# Side-chain requirements of a nanobody against a bacillibactin transport regulator

The target, a bacillibactin transport regulator from Bacteroidaceae or possibly one domain of it, had the sequence: MGEVNKVRKAKDSEKIKNLVDQWVRNKEYLMHDIGVEKLGKVLGINRTYISNYINDTYQTNFNTWIHKMRIAEAQRLIMENPQTALGQIASMTGYTDQAHFCKQFRVVTGTSPTKWRKENADN

The starting binder, a nanobody, had the sequence: EVQLVESGGGLVQAGGSLRLFCAASGFTISGYTLAWLRQAPGKRREWVAMIFDTGFATYADSVKDRFTISRDNAKNTVSLQMNSLKPEDTAIYFCAAFALGGRPRGGKSSHWGQGTQVTVSS

Predicted starting complex, target first:
Amino acid sequence: MGEVNKVRKAKDSEKIKNLVDQWVRNKEYLMHDIGVEKLGKVLGINRTYISNYINDTYQTNFNTWIHKMRIAEAQRLIMENPQTALGQIASMTGYTDQAHFCKQFRVVTGTSPTKWRKENADN
Amino acid sequence: EVQLVESGGGLVQAGGSLRLFCAASGFTISGYTLAWLRQAPGKRREWVAMIFDTGFATYADSVKDRFTISRDNAKNTVSLQMNSLKPEDTAIYFCAAFALGGRPRGGKSSHWGQGTQVTVSS
Repeated sequence: MGEVNKVRKAKDSEKIKNLVDQWVRNKEYLMHDIGVEKLGKVLGINRTYISNYINDTYQTNFNTWIHKMRIAEAQRLIMENPQTALGQIASMTGYTDQAHFCKQFRVVTGTSPTKWRKENADN
Repeated sequence: EVQLVESGGGLVQAGGSLRLFCAASGFTISGYTLAWLRQAPGKRREWVAMIFDTGFATYADSVKDRFTISRDNAKNTVSLQMNSLKPEDTAIYFCAAFALGGRPRGGKSSHWGQGTQVTVSS
């Protein structure tokens, strides 16, 4: 009884991992209408299981996890496209509001996108 | 003093493998996002792989499924396993550390190594 339930739960955890990992590989976190409830609907997984998986695997909450991935993409885009306006970088990384993008960039990196570009894109 | 020092570069035949290492001193990597970047002759520096403080990793499309970034907070190192190497992977590879929130060590948001050469012969 207990061993069968443990095997079933392990298989369910592996399914959640595979679906979340595929969602990340497809870069779907860059879409502007992201939330844990919407992700649950897309993947066919209860949002609580997604939240628990993110917390257990990455030691963070869903929103923080999303912003880290979006800002990592923004950093990459800034370095590969030093001429691109920061408003366009924000749009490309799922932000509809440049002020929100700049706030999250500062939360994740500790500095503004402008200063970060100056310090890192010329290396 | 704060340093990142890369090692493990060299000459390898196409299809071969190399493992790069980056050792940090003067700070602990646990508060940092770590990355590998590369620069080929005449090209701009490009992003290769990044690993967050959480262990979550992302990769450039050109190296996905061939390269694996890892961090070892206990040894204060980050590494890059490079498999199925191609001539177009030839570049100087740089290790970088990006501070997560708060005030970064040394007053900068990032620290960079001097790079290690990887040359892939056809």

The site was largely helical, with adjoining loops. In the starting complex, the binder's CDR2 lay against target Val24, Tyr58, Lys68, Met69 and Ala72, its framework covered target Arg76, Met79 and Pro82, and its CDR3 reached target Thr111, Trp116, Glu119 and Asn120. Numbering runs sequentially along each chain and follows no antibody convention. All structures and binding outcomes were predicted, not measured. Each design was built on, and compared with, the best so far, termed the incumbent.

## 1. Thr58 to Phe

Replacing binder Thr58 with Phe was expected to improve binding. In CDR2, threonine had made no stable contact, whereas the ring lay against target Val24, Arg25 and Lys27, plausibly exploiting the valine and the hydrocarbon stems of the basic residues. The binder also shifted, its Met50 moving from target Ala72 to Arg76 and its Trp47 gaining a hydrogen bond to target Glu80. Phe58 was carried forward.

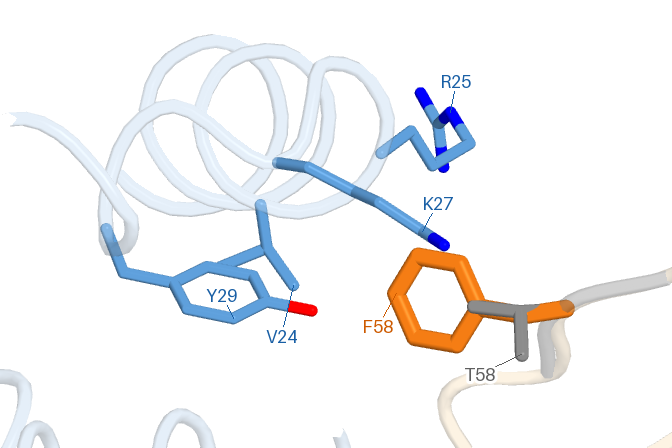
Thr58 to Phe, with the old binder laid onto the new pose, showing the old side chain in gray, the new in orange, and target Val24, Arg25, Lys27 and Tyr29 in blue. In every panel, a dashed line is a polar contact in that particular model; the discussion ignores those that don't recur across predictions.

## 2. Thr54 to Asn, Phe56 to Ala and Ser109 to Thr

Our calculations indicated that these three replacements together disfavored complex formation. In CDR2, Asn54 still met target Tyr58, but Ala56 only grazed target Val24, where phenylalanine had covered Asp21, Val24 and Tyr58. In CDR3, the new threonine added contact with target Gly110 and Thr111 but lacked serine's hydrogen bond to target Trp116. Either loss could have contributed, and the incumbent was retained.

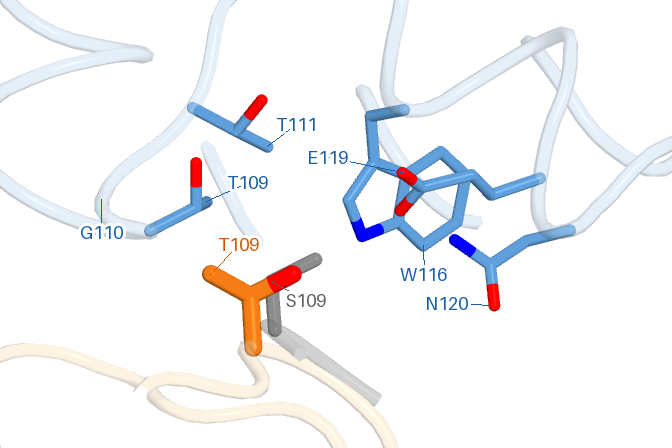
Binder Ser109 to Thr, beside target Thr109, Gly110, Thr111 and Trp116.

## 3. Ser109 to Tyr

Owing to the replacement of Ser109 with Tyr, the modelled complex weakened. Tyrosine lay along the target loop from Thr109 to Thr111 and hydrogen-bonded to its Gly110 backbone, but the bond to target Trp116 disappeared. In this background, broader loop contact apparently did not compensate, and serine stayed.

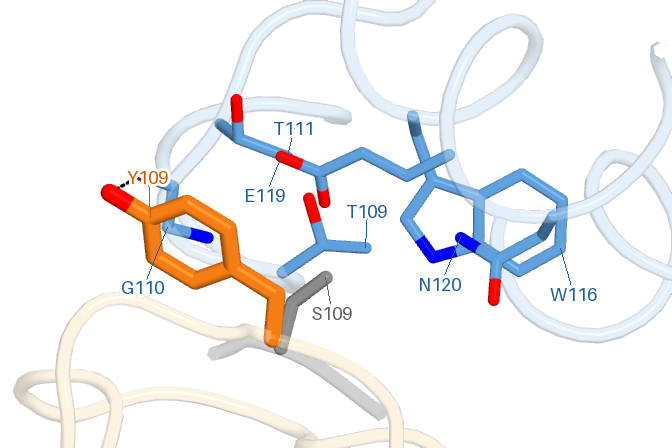
Binder Ser109 to Tyr, beside target Thr109, Gly110, Thr111 and Trp116.

## 4. Leu100 to Gln

The Leu100 to Gln variant had higher predicted affinity than the incumbent and succeeded it. Both CDR3 side chains rested on target Val108. Meanwhile, binder Trp47 lost its hydrogen bond to target Glu80, and binder Phe58 lost contact with target Val24 and Arg25. These contacts did not explain the gain.

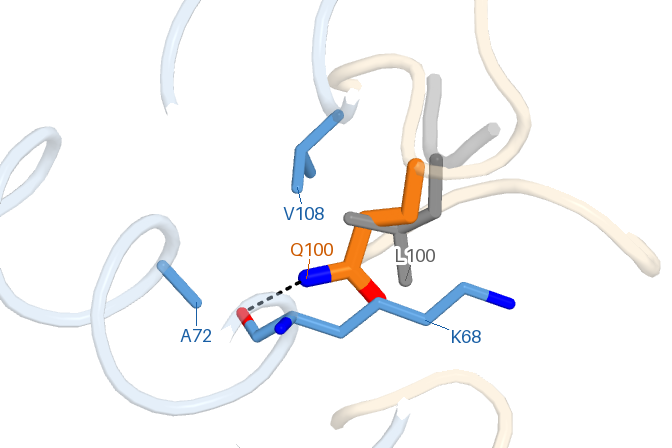
Leu100 to Gln, with target Lys68, Ala72 and Val108.

## 5. Phe56 to Thr

Phe56 to Thr was flagged as lowering computed affinity and was not kept. The CDR2 ring had spanned target Asp21, Val24 and Tyr58, whereas threonine reached only Val24. As with the earlier alanine, the side chain was probably too small to cover this patch.

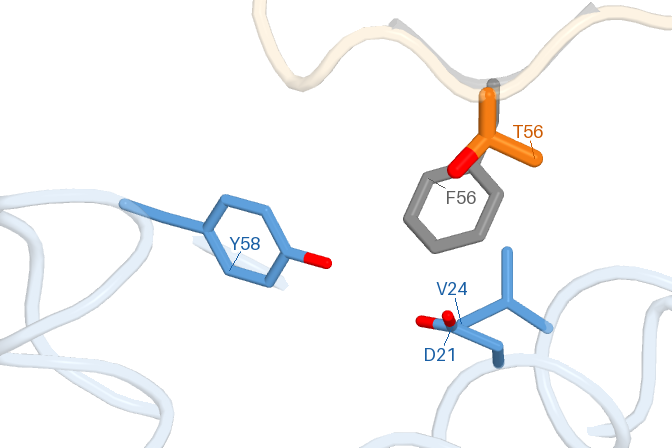
Phe56 to Thr, with target Asp21, Val24 and Tyr58.

## 6. Phe58 to Leu

Phe58 to Leu was expected to weaken binding greatly. Leucine met target Met69 instead of Lys27, and the binder shifted, recovering several starting contacts while its Phe56 left target Asp21 and its Gln100 left target Val108. Hydrophobicity alone therefore seemed insufficient, and the longer, flat ring may have held the favored orientation. Phe58 remained.

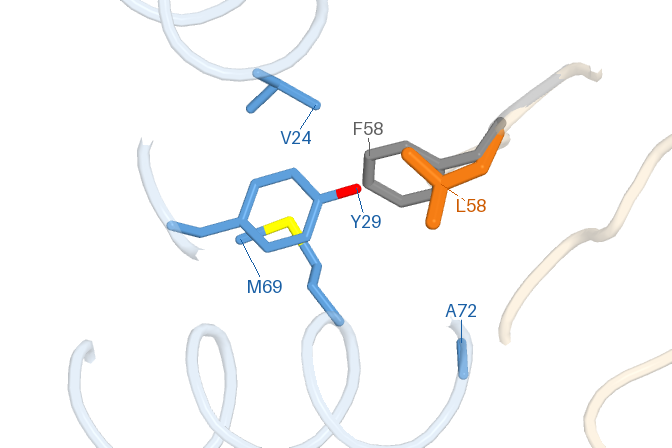
Phe58 to Leu, with the old binder laid onto the new pose, near target Val24, Tyr29, Met69 and Ala72.

## 7. Pro104 to Lys

Our calculations indicated that Pro104 to Lys was roughly neutral toward complex formation. The CDR3 proline had only brushed target Thr109 and Gly110. Lysine settled against Gly110 but formed no salt bridge, and the incumbent stood.

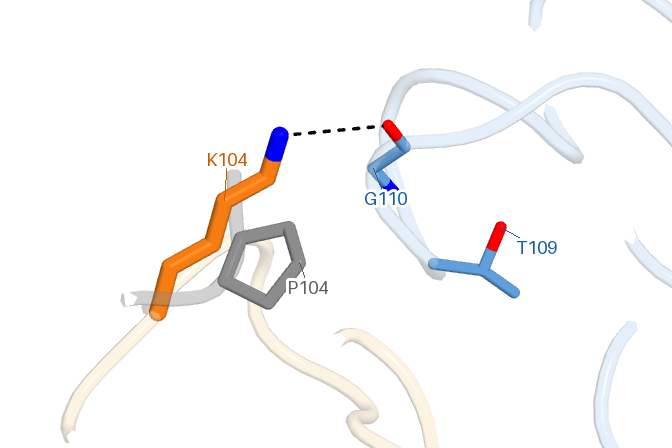
Pro104 to Lys, with target Thr109 and Gly110.

## 8. Pro104 to Ser

With Pro104 changed to Ser, the modelled complex remained about as stable as before. Serine, like proline, skimmed target Thr109 and Gly110, while binder Phe58 regained target Arg25. Tolerance of such different side chains suggested a peripheral position. Proline was retained.

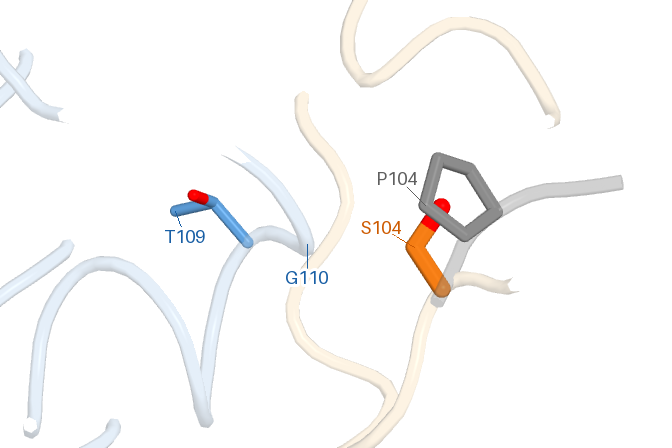
Pro104 to Ser, with target Thr109 and Gly110.

## 9. Gly102 to Ile

The Gly102 to Ile variant had predicted affinity similar to that of the incumbent, which stayed. In CDR3, glycine had formed a main-chain hydrogen bond with the backbone of target Val108. Isoleucine made no lasting contact, and binder Ser109 lost touch with target Thr111, yet neither loss carried an evident cost.

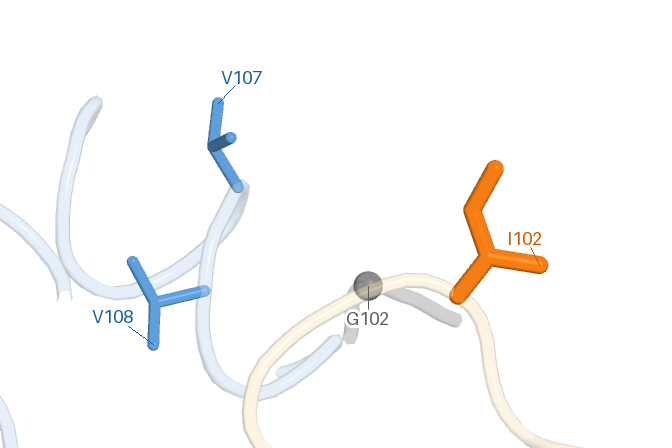
Gly102 to Ile, with target Val107 and Val108.

## 10. Gly102 to Ser

Gly102 to Ser registered as essentially flat in computed affinity and was not adopted. Serine also gave up the backbone bond to target Val108 without finding another partner, reinforcing the inference that this bond was dispensable.

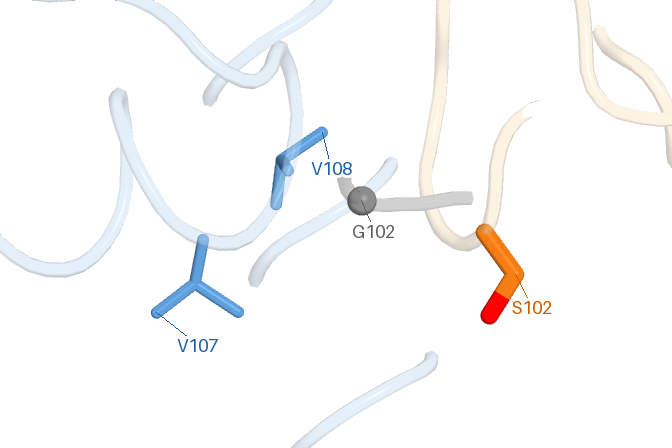
Gly102 to Ser, with target Val107 and Val108.

## 11. Phe58 to Thr, Phe98 to Trp and Gln100 to Leu

Together, these replacements were expected to weaken binding substantially. Binder Thr58 lost the ring's contact with target Lys27, binder Leu100 scarcely reached target Val108, and the pose shifted. In CDR3, Trp98 preserved contact with target Trp116 and added a hydrogen bond to target Asn120. Undoing both earlier gains probably caused the decline, although tryptophan's own effect was not isolated. Nothing was carried forward.

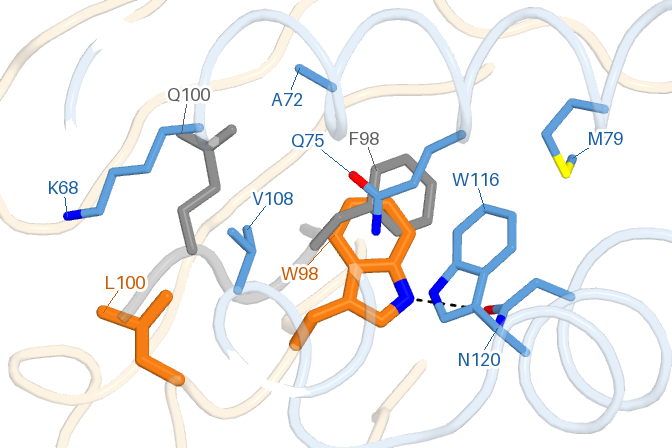
Phe98 to Trp and Gln100 to Leu, with target Gln75, Met79, Val108, Trp116 and Asn120.

## 12. Gly31 to Asn, Phe98 to Trp and Ser109 to Tyr

Our calculations indicated that this combination favored complex formation, and it became the incumbent. Position 31, in CDR1, had no persistent target contact before or after. Binder Trp98 extended phenylalanine's coverage from target Trp116 to Gln75 and Met79 as well. Binder Tyr109 rested on target Gly110 and Thr111, without serine's bond to Trp116. Elsewhere, binder Phe52 and Phe58 gained target Tyr29 and Arg25, respectively.

The larger indole was a plausible contributor, particularly as Tyr109 alone had been unfavorable, but no single replacement could be credited.

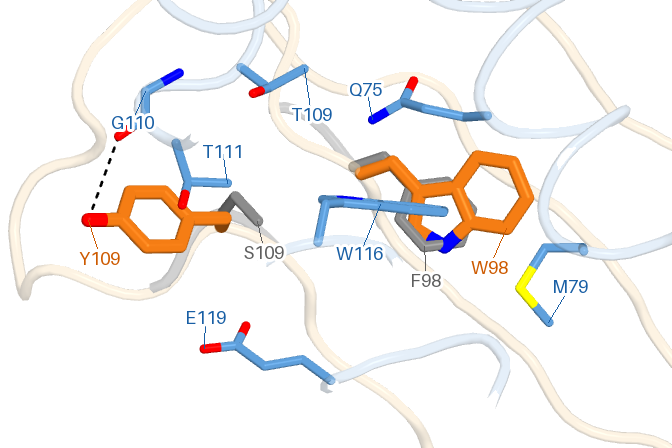
Ser109 to Tyr and Phe98 to Trp, with target Gln75, Met79, Gly110, Thr111 and Trp116.

## 13. Trp98 to His

Owing to the replacement of Trp98 with His, the predicted complex weakened sharply. Tryptophan had bridged target Gln75, Met79 and Trp116, but the histidine variant could not be placed reliably, so its contacts were unknown. A smaller, more polar ring may have suited this largely nonpolar surface poorly. Trp98 was kept.

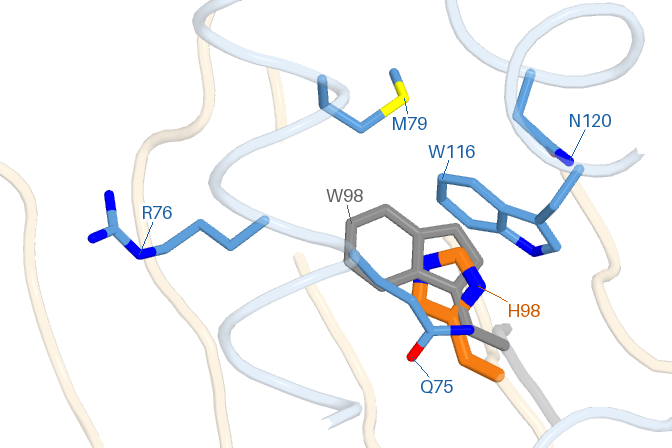
Trp98 to His, with target Gln75, Met79 and Trp116.

## 14. Asp53 to Trp

The Asp53 to Trp variant had lower predicted affinity than the incumbent and was set aside. In CDR2, a salt bridge to target Lys68 gave way to packing against Lys68 and Met69. Binder Phe56 lost target Tyr58, although binder Ser110 gained a hydrogen bond to target Trp116. Bulk seemed a poor substitute for complementary charge.

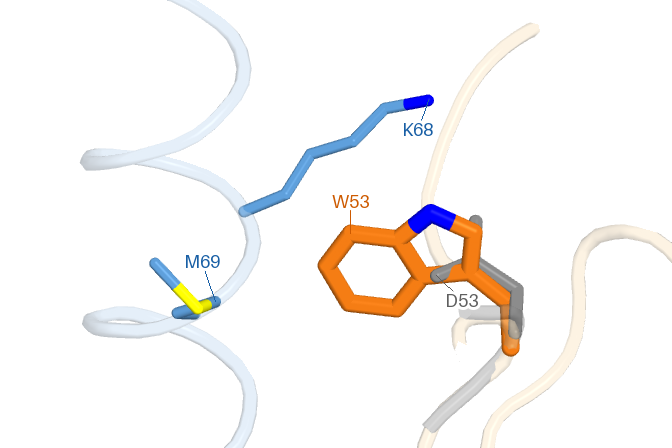
Asp53 to Trp, with target Lys68 and Met69.

## 15. Phe58 to Glu, Gly102 to Gln and Arg103 to Ser

These replacements were jointly flagged for a large fall in computed affinity, leaving the incumbent in place. Binder Glu58 formed salt bridges with target Lys27 and Arg76 and a hydrogen bond to target Tyr29, but lost target Arg25 and approached the target's negatively charged Glu73. In CDR3, Gln102 lacked the backbone bond to target Val108 and only grazed Val107, while Ser103 lost arginine's faint contact with target Gly110.

Since position 102 had tolerated other residues, loss of the ring and charge repulsion were plausible causes, though neither was isolated.

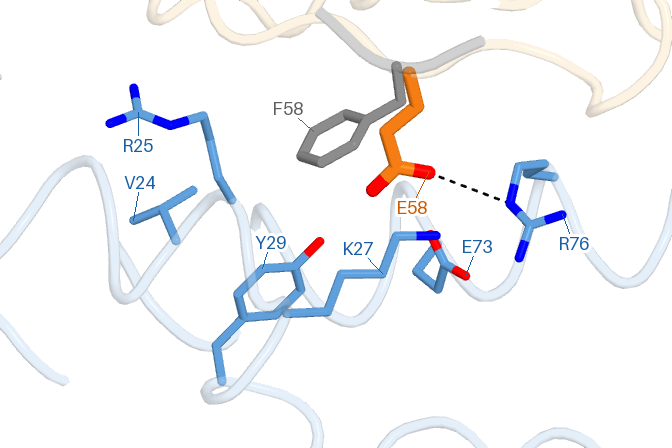
Phe58 to Glu, with target Arg25, Lys27, Tyr29, Glu73 and Arg76.

## The resulting binder and the target's preferences

Design 12 was the best overall, with the sequence: EVQLVESGGGLVQAGGSLRLFCAASGFTISNYTLAWLRQAPGKRREWVAMIFDTGFAFYADSVKDRFTISRDNAKNTVSLQMNSLKPEDTAIYFCAAWAQGGRPRGGKYSHWGQGTQVTVSS

It carried Gly31 to Asn, Thr58 to Phe, Phe98 to Trp, Leu100 to Gln and Ser109 to Tyr. Its interface was modelled with confidence, and its predicted binding far exceeded that of the starting nanobody.

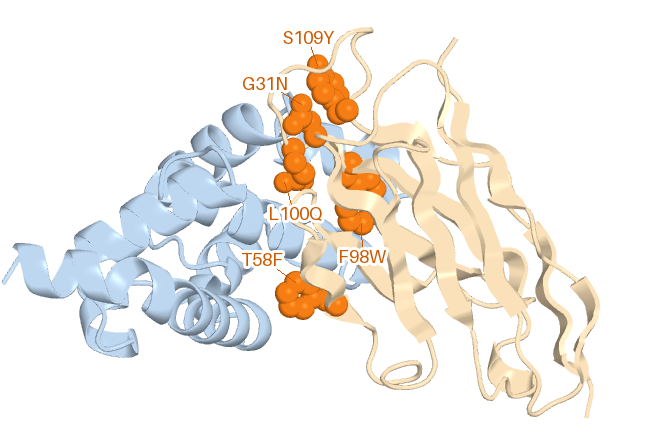
The final complex, with the target in pale blue, the binder in pale orange and the side chains that differ from the start as orange spheres.

The predictions favored large aromatic side chains at three binder positions: Phe56 across target Asp21, Val24 and Tyr58; Phe58 against target Arg25 and Lys27; and Trp98 over target Gln75, Met79 and Trp116. They also favored an acidic Asp53 opposite target Lys68 and a polar Gln100, which in the final model hydrogen-bonded to target Gln75. Framework Trp47 and Trp112, together with Met50 and Phe52 in CDR2, supported the interface but were never varied.

Binder positions 102 and 104 tolerated change, whereas Asn31 and Tyr109 showed no independent benefit. The predictions argued against smaller side chains at binder positions 56 and 58, histidine at 98, and exchanging the charge at 53 for bulk.